A binder for this site on the bromodomain of zebrafish BAZ1B has to cover a mostly helical surface where hydrophobic side chains lie among glutamates and lysines, burying the greasy parts without stranding the charges. The binder here was a nanobody, numbered sequentially along its chain, as is the target. All structures and binding verdicts came from computed predictions, and none was measured.

Target sequence: RKKDVELQKCEEILQKIMKFRHSWPFREPVSAEEAEDYQDVITSPMDLTTMQGKFKSSEYHSASDFIEDMKLIFSNAEEYNQPSSNVLTCMSRTEEAFVELLQKS

Starting nanobody: EVQLLESGGGLVQPGGSLRLSCAASGRLFGVILMAWFRQAPGKERELVSEIWYDGSTAYADSVKGRFTISRDNSKNTLYLQMNSLKPEDTAVYYCNAFAVYGGRLEDYWGQGTLVTVSS

Predicted complex (target, then binder):
């Protein structure tokens, strides 16, 4: 099916982003030890491991759904973190890599 | 700032057809993916169809064979031809685009157009 091929491409992109050296701040959910007020500021948390789990559970039904989750990671980072933080630098690098991978598919 | 504007919704009898259009108010550069979503009363928004910049398409199972997505590259316009309409197709239909601008992935949504399928 065409949806299965498109979702396979998305999963491959996710795997590459997981291995990208600047993606480390986004690989796992933000814990209370890292940021005690995180859940107070961010209403819809997302991370790369959660996205990987969603592929394994067949929760993605479209490329659009996958792309929205990746954008959510970046928008949460912008909302929570101060300008010029290391996390936002990593976000910018990771988004650039993600965009390049989307354009090659 | 680019805005997406849907049109073509309305009231139609079961078995009828409608054609939805979505126009951008300016030029969309770096388009990766455009899509139609719909939201029926009391339900979550769901994908109807999507089309990649290279013309590749996907459809929700519930509309496959009845709906056709297409894009006019020259006019920055997305279309959805809806045939053999059923009452369960009743929903607000939204146009969506993902595009790259300045190295950033930009997300665009329209305001929606209502489709009602009823005798």
């Amino acid at each position: 099916r065409k949806k299965d091929v498109e979702l396979q491409k998305c999963e491959e992109i996710l795997q590459k982003i997981m291995k990208f050296r600047h993606s480390w701040p986004f690989r796992e959910p933000v814990s209370a030890e890292e940021a005690e007020d995180y859940q107070d500021v961010i209403t819809s948390p997302m991370d790369l491991t959660t996205m990987q789990g969603k592929f394994k559970s067949s929760e993605y039904h479209s490329a659009s759904d996958f792309i929205e989750d990746m954008k959510l990671i970046f928008s949460n980072a912008e909302e929570y973190n101060q300008p010029s933080s290391n996390v936002l630098t990593c976000m910018s690098r990771t988004e650039e890599a993600f965009v390049e991978l989307l354009q090659k598919s | 700032e680019v805005q997406l504007l849907e049109s073509g919704g309305g009231l139609v009898q079961p078995g009828g057809s409608l054609r939805l259009s979505c126009a951008a108010s300016g030029r969309l550069f770096g388009v990766i993916l455009m899509a139609w979503f719909r939201q029926a009363p009391g339900k979550e928004r769901e994908l109807v169809s999507e089309i990649w910049y290279d013309g590749s398409t996907a459809y929700a199972d519930s509309v496959k064979g009845r709906f056709t997505i297409s894009r006019d590259n020259s006019k920055n316009t997305l279309y959805l031809q809806m045939n053999s309409l059923k009452p369960e197709d009743t929903a607000v239909y939204y146009c969506n685009a993902f595009a790259v601008y300045g190295g950033r992935l930009e997300d665009y949504w329209g305001q929606g157009t209502l489709v009602t399928v009823s005798s």

The first candidate was A58→P in CDR2, where the alanine rested against target K3. Engineered into the starting design, the mutation loosened predicted binding. No reliable pose emerged, possibly because proline restricts the backbone and removes its amide hydrogen.

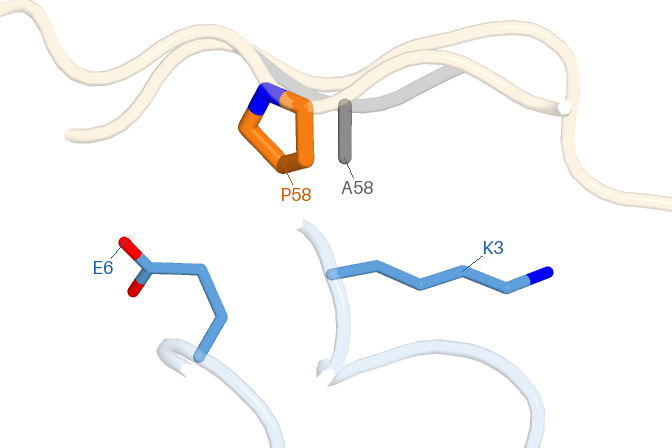
Binder A58→P near target K3 and E6, with the old side chain gray, the new one orange and target residues blue. Throughout, dashed lines are the polar contacts of just the one model drawn; the description keeps to bonds found in a majority of the models.

Next came R104→G in CDR3, at an arginine that formed salt bridges with target E78 and E95 and lay against E95. Carrying it, the modelled complex appeared far less stable than the starting one. Its pose was uncertain. Glycine offers these glutamates no charge and makes the loop floppier, and either could have mattered.

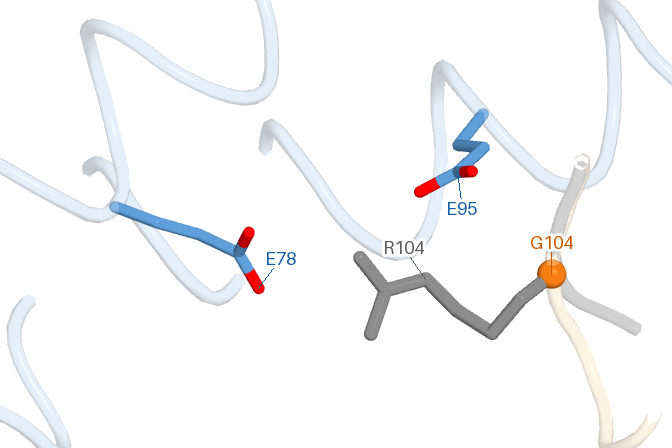
Binder R104→G, overlaid on the earlier pose, with target E78 and E95.

E50→L replaced a CDR2 glutamate that touched target A63 and hydrogen-bonded to the A63 and S64 backbone and the S64 side chain. In the prediction, this was a neutral change, and it was not kept. Leucine leaned on target E6 instead, while binder L33 lost A63 and S64, and binder D61 its salt bridge to target R1. The hydrogen bonds seemed dispensable, perhaps because leucine is cheaper to bury than a carboxylate.

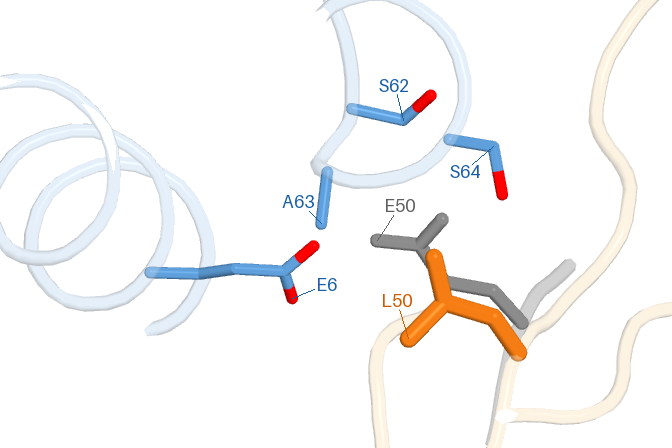
Binder E50→L among target E6, S62, A63 and S64.

One candidate combined F98→W and L105→N in CDR3. Binder F98 sat against target S64, I67, E68 and K71. Binder L105 touched target K71, F98 and L102, and its backbone hydrogen-bonded to K71 and E95. Together the mutations greatly weakened predicted binding. The model found no convincing pose. A polar amide seems ill suited to the leucine's greasy surroundings, but this candidate alone could not assign blame.

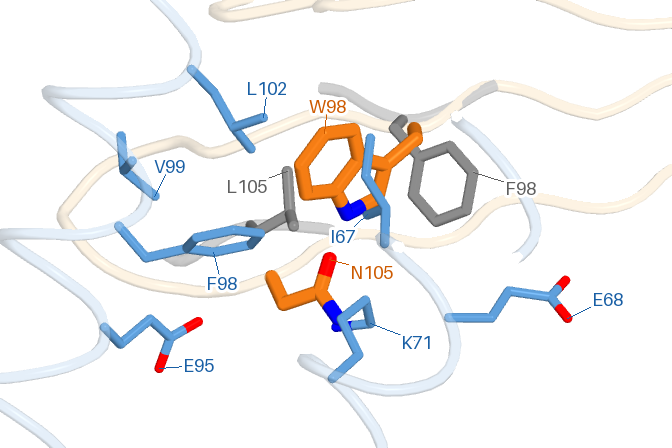
Binder F98→W and L105→N, overlaid on the earlier pose, with target I67, E68, K71, E95, F98, V99 and L102.

L33→T and T57→R also came together. L33, in CDR1, covered target A63 and S64, while T57, in CDR2, only grazed target K2 and E6. With both, the computed complex looked much less stable. It had no dependable pose. Lost hydrophobic cover or an arginine close to K2 could be responsible, and neither mutation was tried alone.

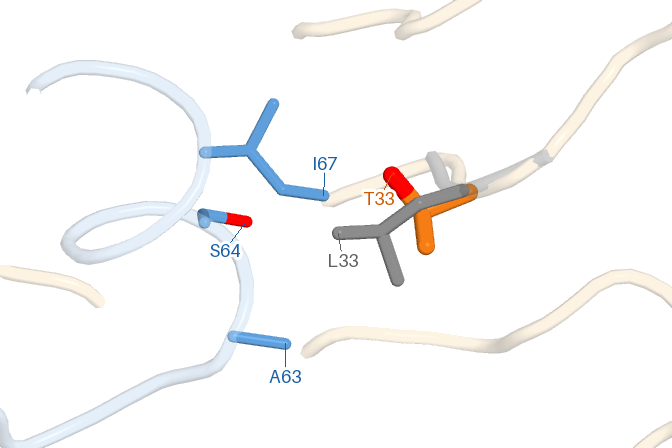
Binder L33→T, overlaid on the earlier pose, with target A63, S64 and I67.

F98→W was then tried by itself, again replacing the ring against target S64, I67, E68 and K71. The predicted result was a large improvement, making this the best design so far. Tryptophan kept I67, E68 and K71, and its broader ring probably covered the isoleucine and the aliphatic stems of the charged residues better. That apparently outweighed binder R104 nearing the like-charged K71 and the loss of contacts from binder Y53, D61 and D107 to target Q103, R1 and K71, respectively. It also pointed to L105→N as the likely problem in the earlier pair.

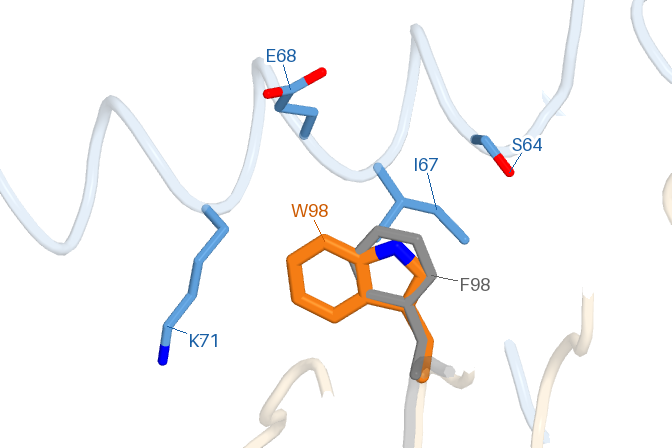
Binder F98→W against target S64, I67, E68 and K71.

A58→N changed an alanine that now only brushed target E6. Added to the best design so far, it tightened predicted binding and was carried forward. Asparagine lay against target K3 and E6 and hydrogen-bonded to E6, while binder D61 gained a salt bridge with K3. A small amide likely suited this polar edge, reaching partners that alanine could not without proline's backbone constraints.

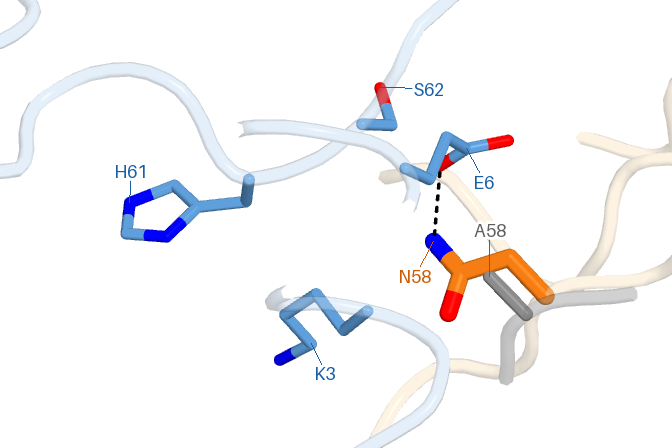
Binder A58→N with target K3, E6, H61 and S62.

L105→P altered the leucine that touched target F98 and made backbone hydrogen bonds to target K71 and E95. The complex was predicted to be far less stable than with the best design so far. No pose could be trusted. Proline cannot donate a backbone hydrogen bond, and like asparagine it lacks leucine's hydrophobic reach, which may be the shared problem.

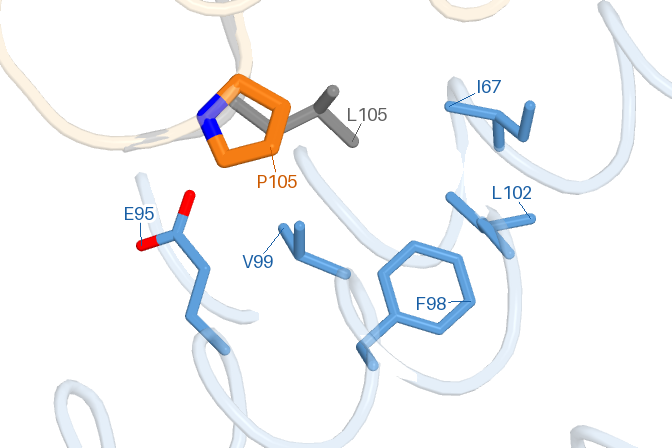
Binder L105→P, overlaid on the earlier pose, with target I67, E95, F98, V99 and L102.

S56→G in CDR2 was paired with V100→A in CDR3. The serine had no consistent target contact, and the valine touched target V99. The prediction showed an improvement, so both mutations joined the best design so far. Glycine still made no lasting contact, alanine still met V99, and binder R45 lost its salt bridge to target E68. These contacts did not explain the gain, and neither mutation could be credited alone.

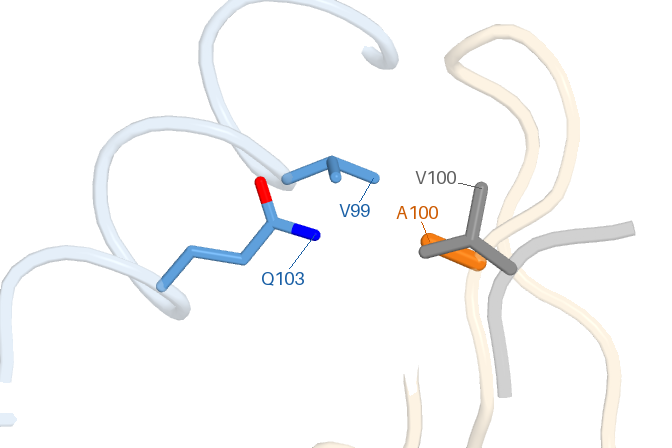
Binder V100→A beside target V99 and Q103.

Y59→G removed a CDR2 ring that only skimmed target K3. The mutation preserved predicted binding and was not adopted. Glycine skimmed K3 too, and binder N58 picked up contact with target E6, so the ring probably contributed little.

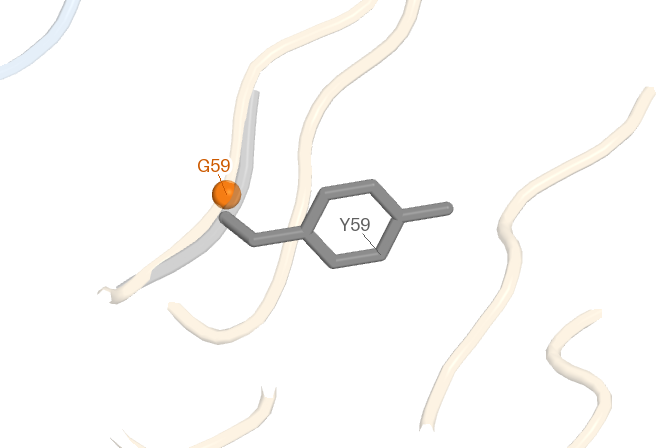
Binder Y59→G, with no target residue close enough to draw.

G103→Y changed a CDR3 glycine in faint contact with target E95, E96 and V99. The modelled complex appeared as stable as before, so glycine stayed. Tyrosine settled against E96, but covering an exposed glutamate presumably earned little.

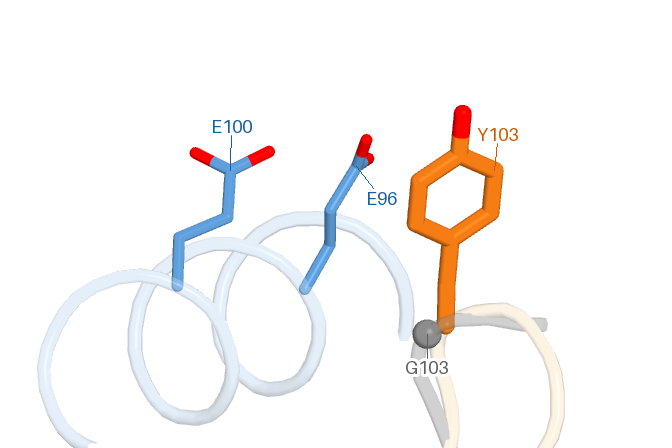
Binder G103→Y near target E96 and E100.

L28→T involved a CDR1 leucine with no persistent target contact. The computed outcome was neutral, and leucine was retained. Threonine also stayed clear of the target, which likely explains the indifference. A salt bridge appeared between binder E106 and target K71 without evident benefit.

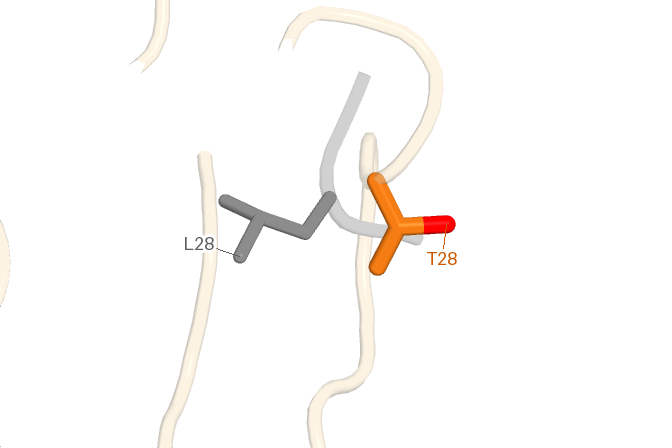
Binder L28→T, with no target residue within drawing range.

E50→Y revisited the glutamate, which now touched target S62 and A63 and still hydrogen-bonded to A63 and S64. Built into the best design so far, it loosened predicted binding sharply. Tyrosine pressed on target E6, S62 and A63 without those hydrogen bonds, and binder N58 lost one it had been making to the target H61 backbone. Since leucine had given up the same position-50 bonds harmlessly in an earlier background, the ring's bulk was the likelier cause.

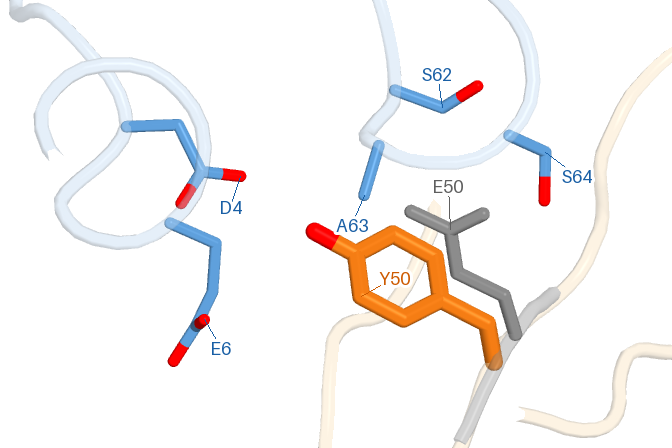
Binder E50→Y among target D4, E6, S62, A63 and S64.

Y53→S came with W98→F. The CDR2 tyrosine had no stable target contact by then, while the tryptophan covered target I67, E68 and K71. With the pair, the predicted complex appeared less stable. Serine made no regular contact, and phenylalanine touched S64 and I67 but not E68 or K71. Binder L105 gained contact with K71, and binder R104 moved away from that lysine. The smaller ring was the natural suspect given F98→W, though Y53→S was never isolated.

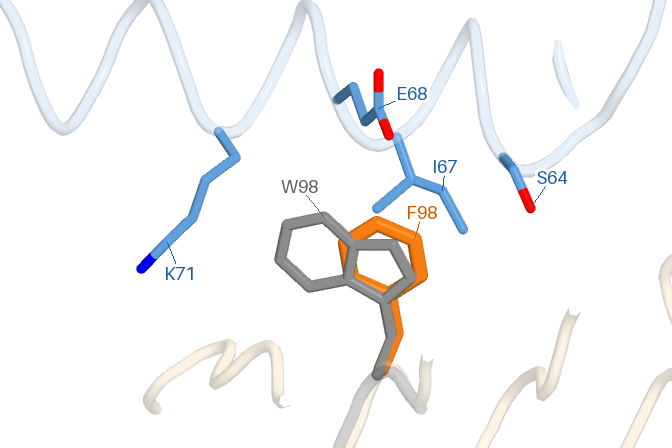
Binder W98→F with target S64, I67, E68 and K71.

R104→T replaced the arginine, which now paired with target E78, lay along E95 and sat near the like-charged K71. In the prediction, this was a major setback. The pose was again unreliable. Threonine is less flexible than glycine yet fared similarly, suggesting that arginine's reach and positive charge were what counted.

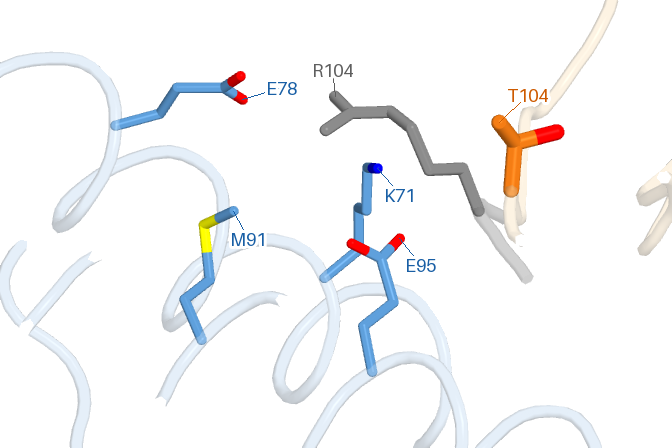
Binder R104→T, overlaid on the earlier pose, with target K71, E78, M91 and E95.

Y59→W enlarged the ring that lightly touched target K3. Predicted binding held steady, and the mutation was not kept. Tryptophan rested on target K2, but with glycine also tolerated, this position seemed peripheral.

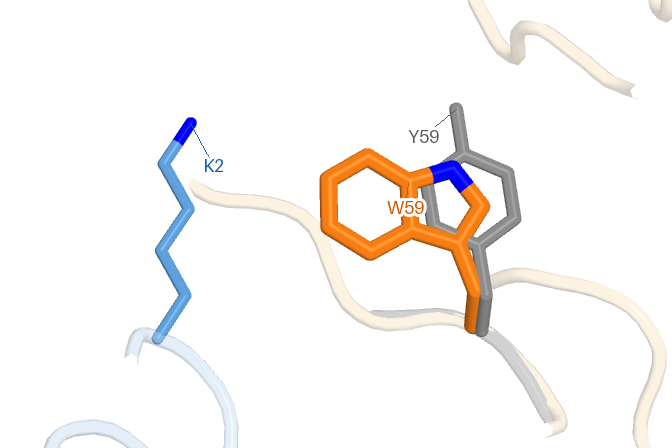
Binder Y59→W beside target K2.

The best design overall carried S56→G, A58→N, F98→W and V100→A. It had a confidently modelled interface and was predicted to bind far better than the start.

Final nanobody: EVQLLESGGGLVQPGGSLRLSCAASGRLFGVILMAWFRQAPGKERELVSEIWYDGGTNYADSVKGRFTISRDNSKNTLYLQMNSLKPEDTAVYYCNAWAAYGGRLEDYWGQGTLVTVSS

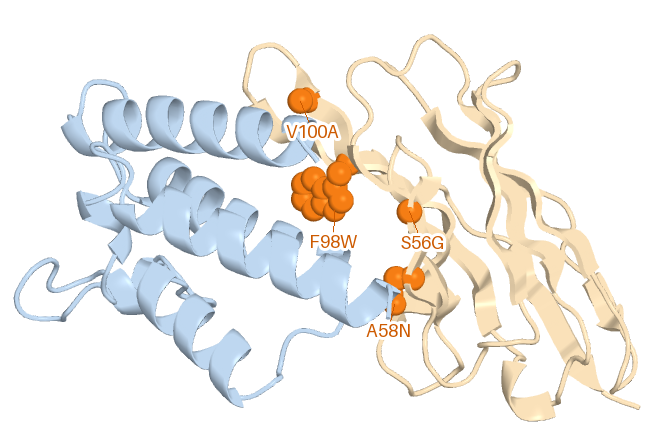
The final complex, with the target pale blue, the binder pale orange and the side chains that differ from the start as orange spheres.

For this target, the predictions favor three features in CDR3: tryptophan at binder position 98 over target I67, E68 and K71; a long, positive side chain at 104 reaching target E78 and E95; and leucine at 105 against target F98, V99 and L102, with its backbone free to hydrogen-bond. In CDR2, they favor asparagine at 58 near target K3, E6 and H61, and a medium-sized residue at 50 beside target A63 and S64. Binder I32, L33 and W52 complete the modelled interface around target E6, A63, S64 and L102, though none was varied alone. Glycine at 56 and alanine at 100 are supported only as a pair, while 28, 59 and 103 look tolerant. The predictions argue against proline at 58 or 105, tyrosine at 50, short neutral residues at 104, L33→T with T57→R, and probably a polar side chain at 105.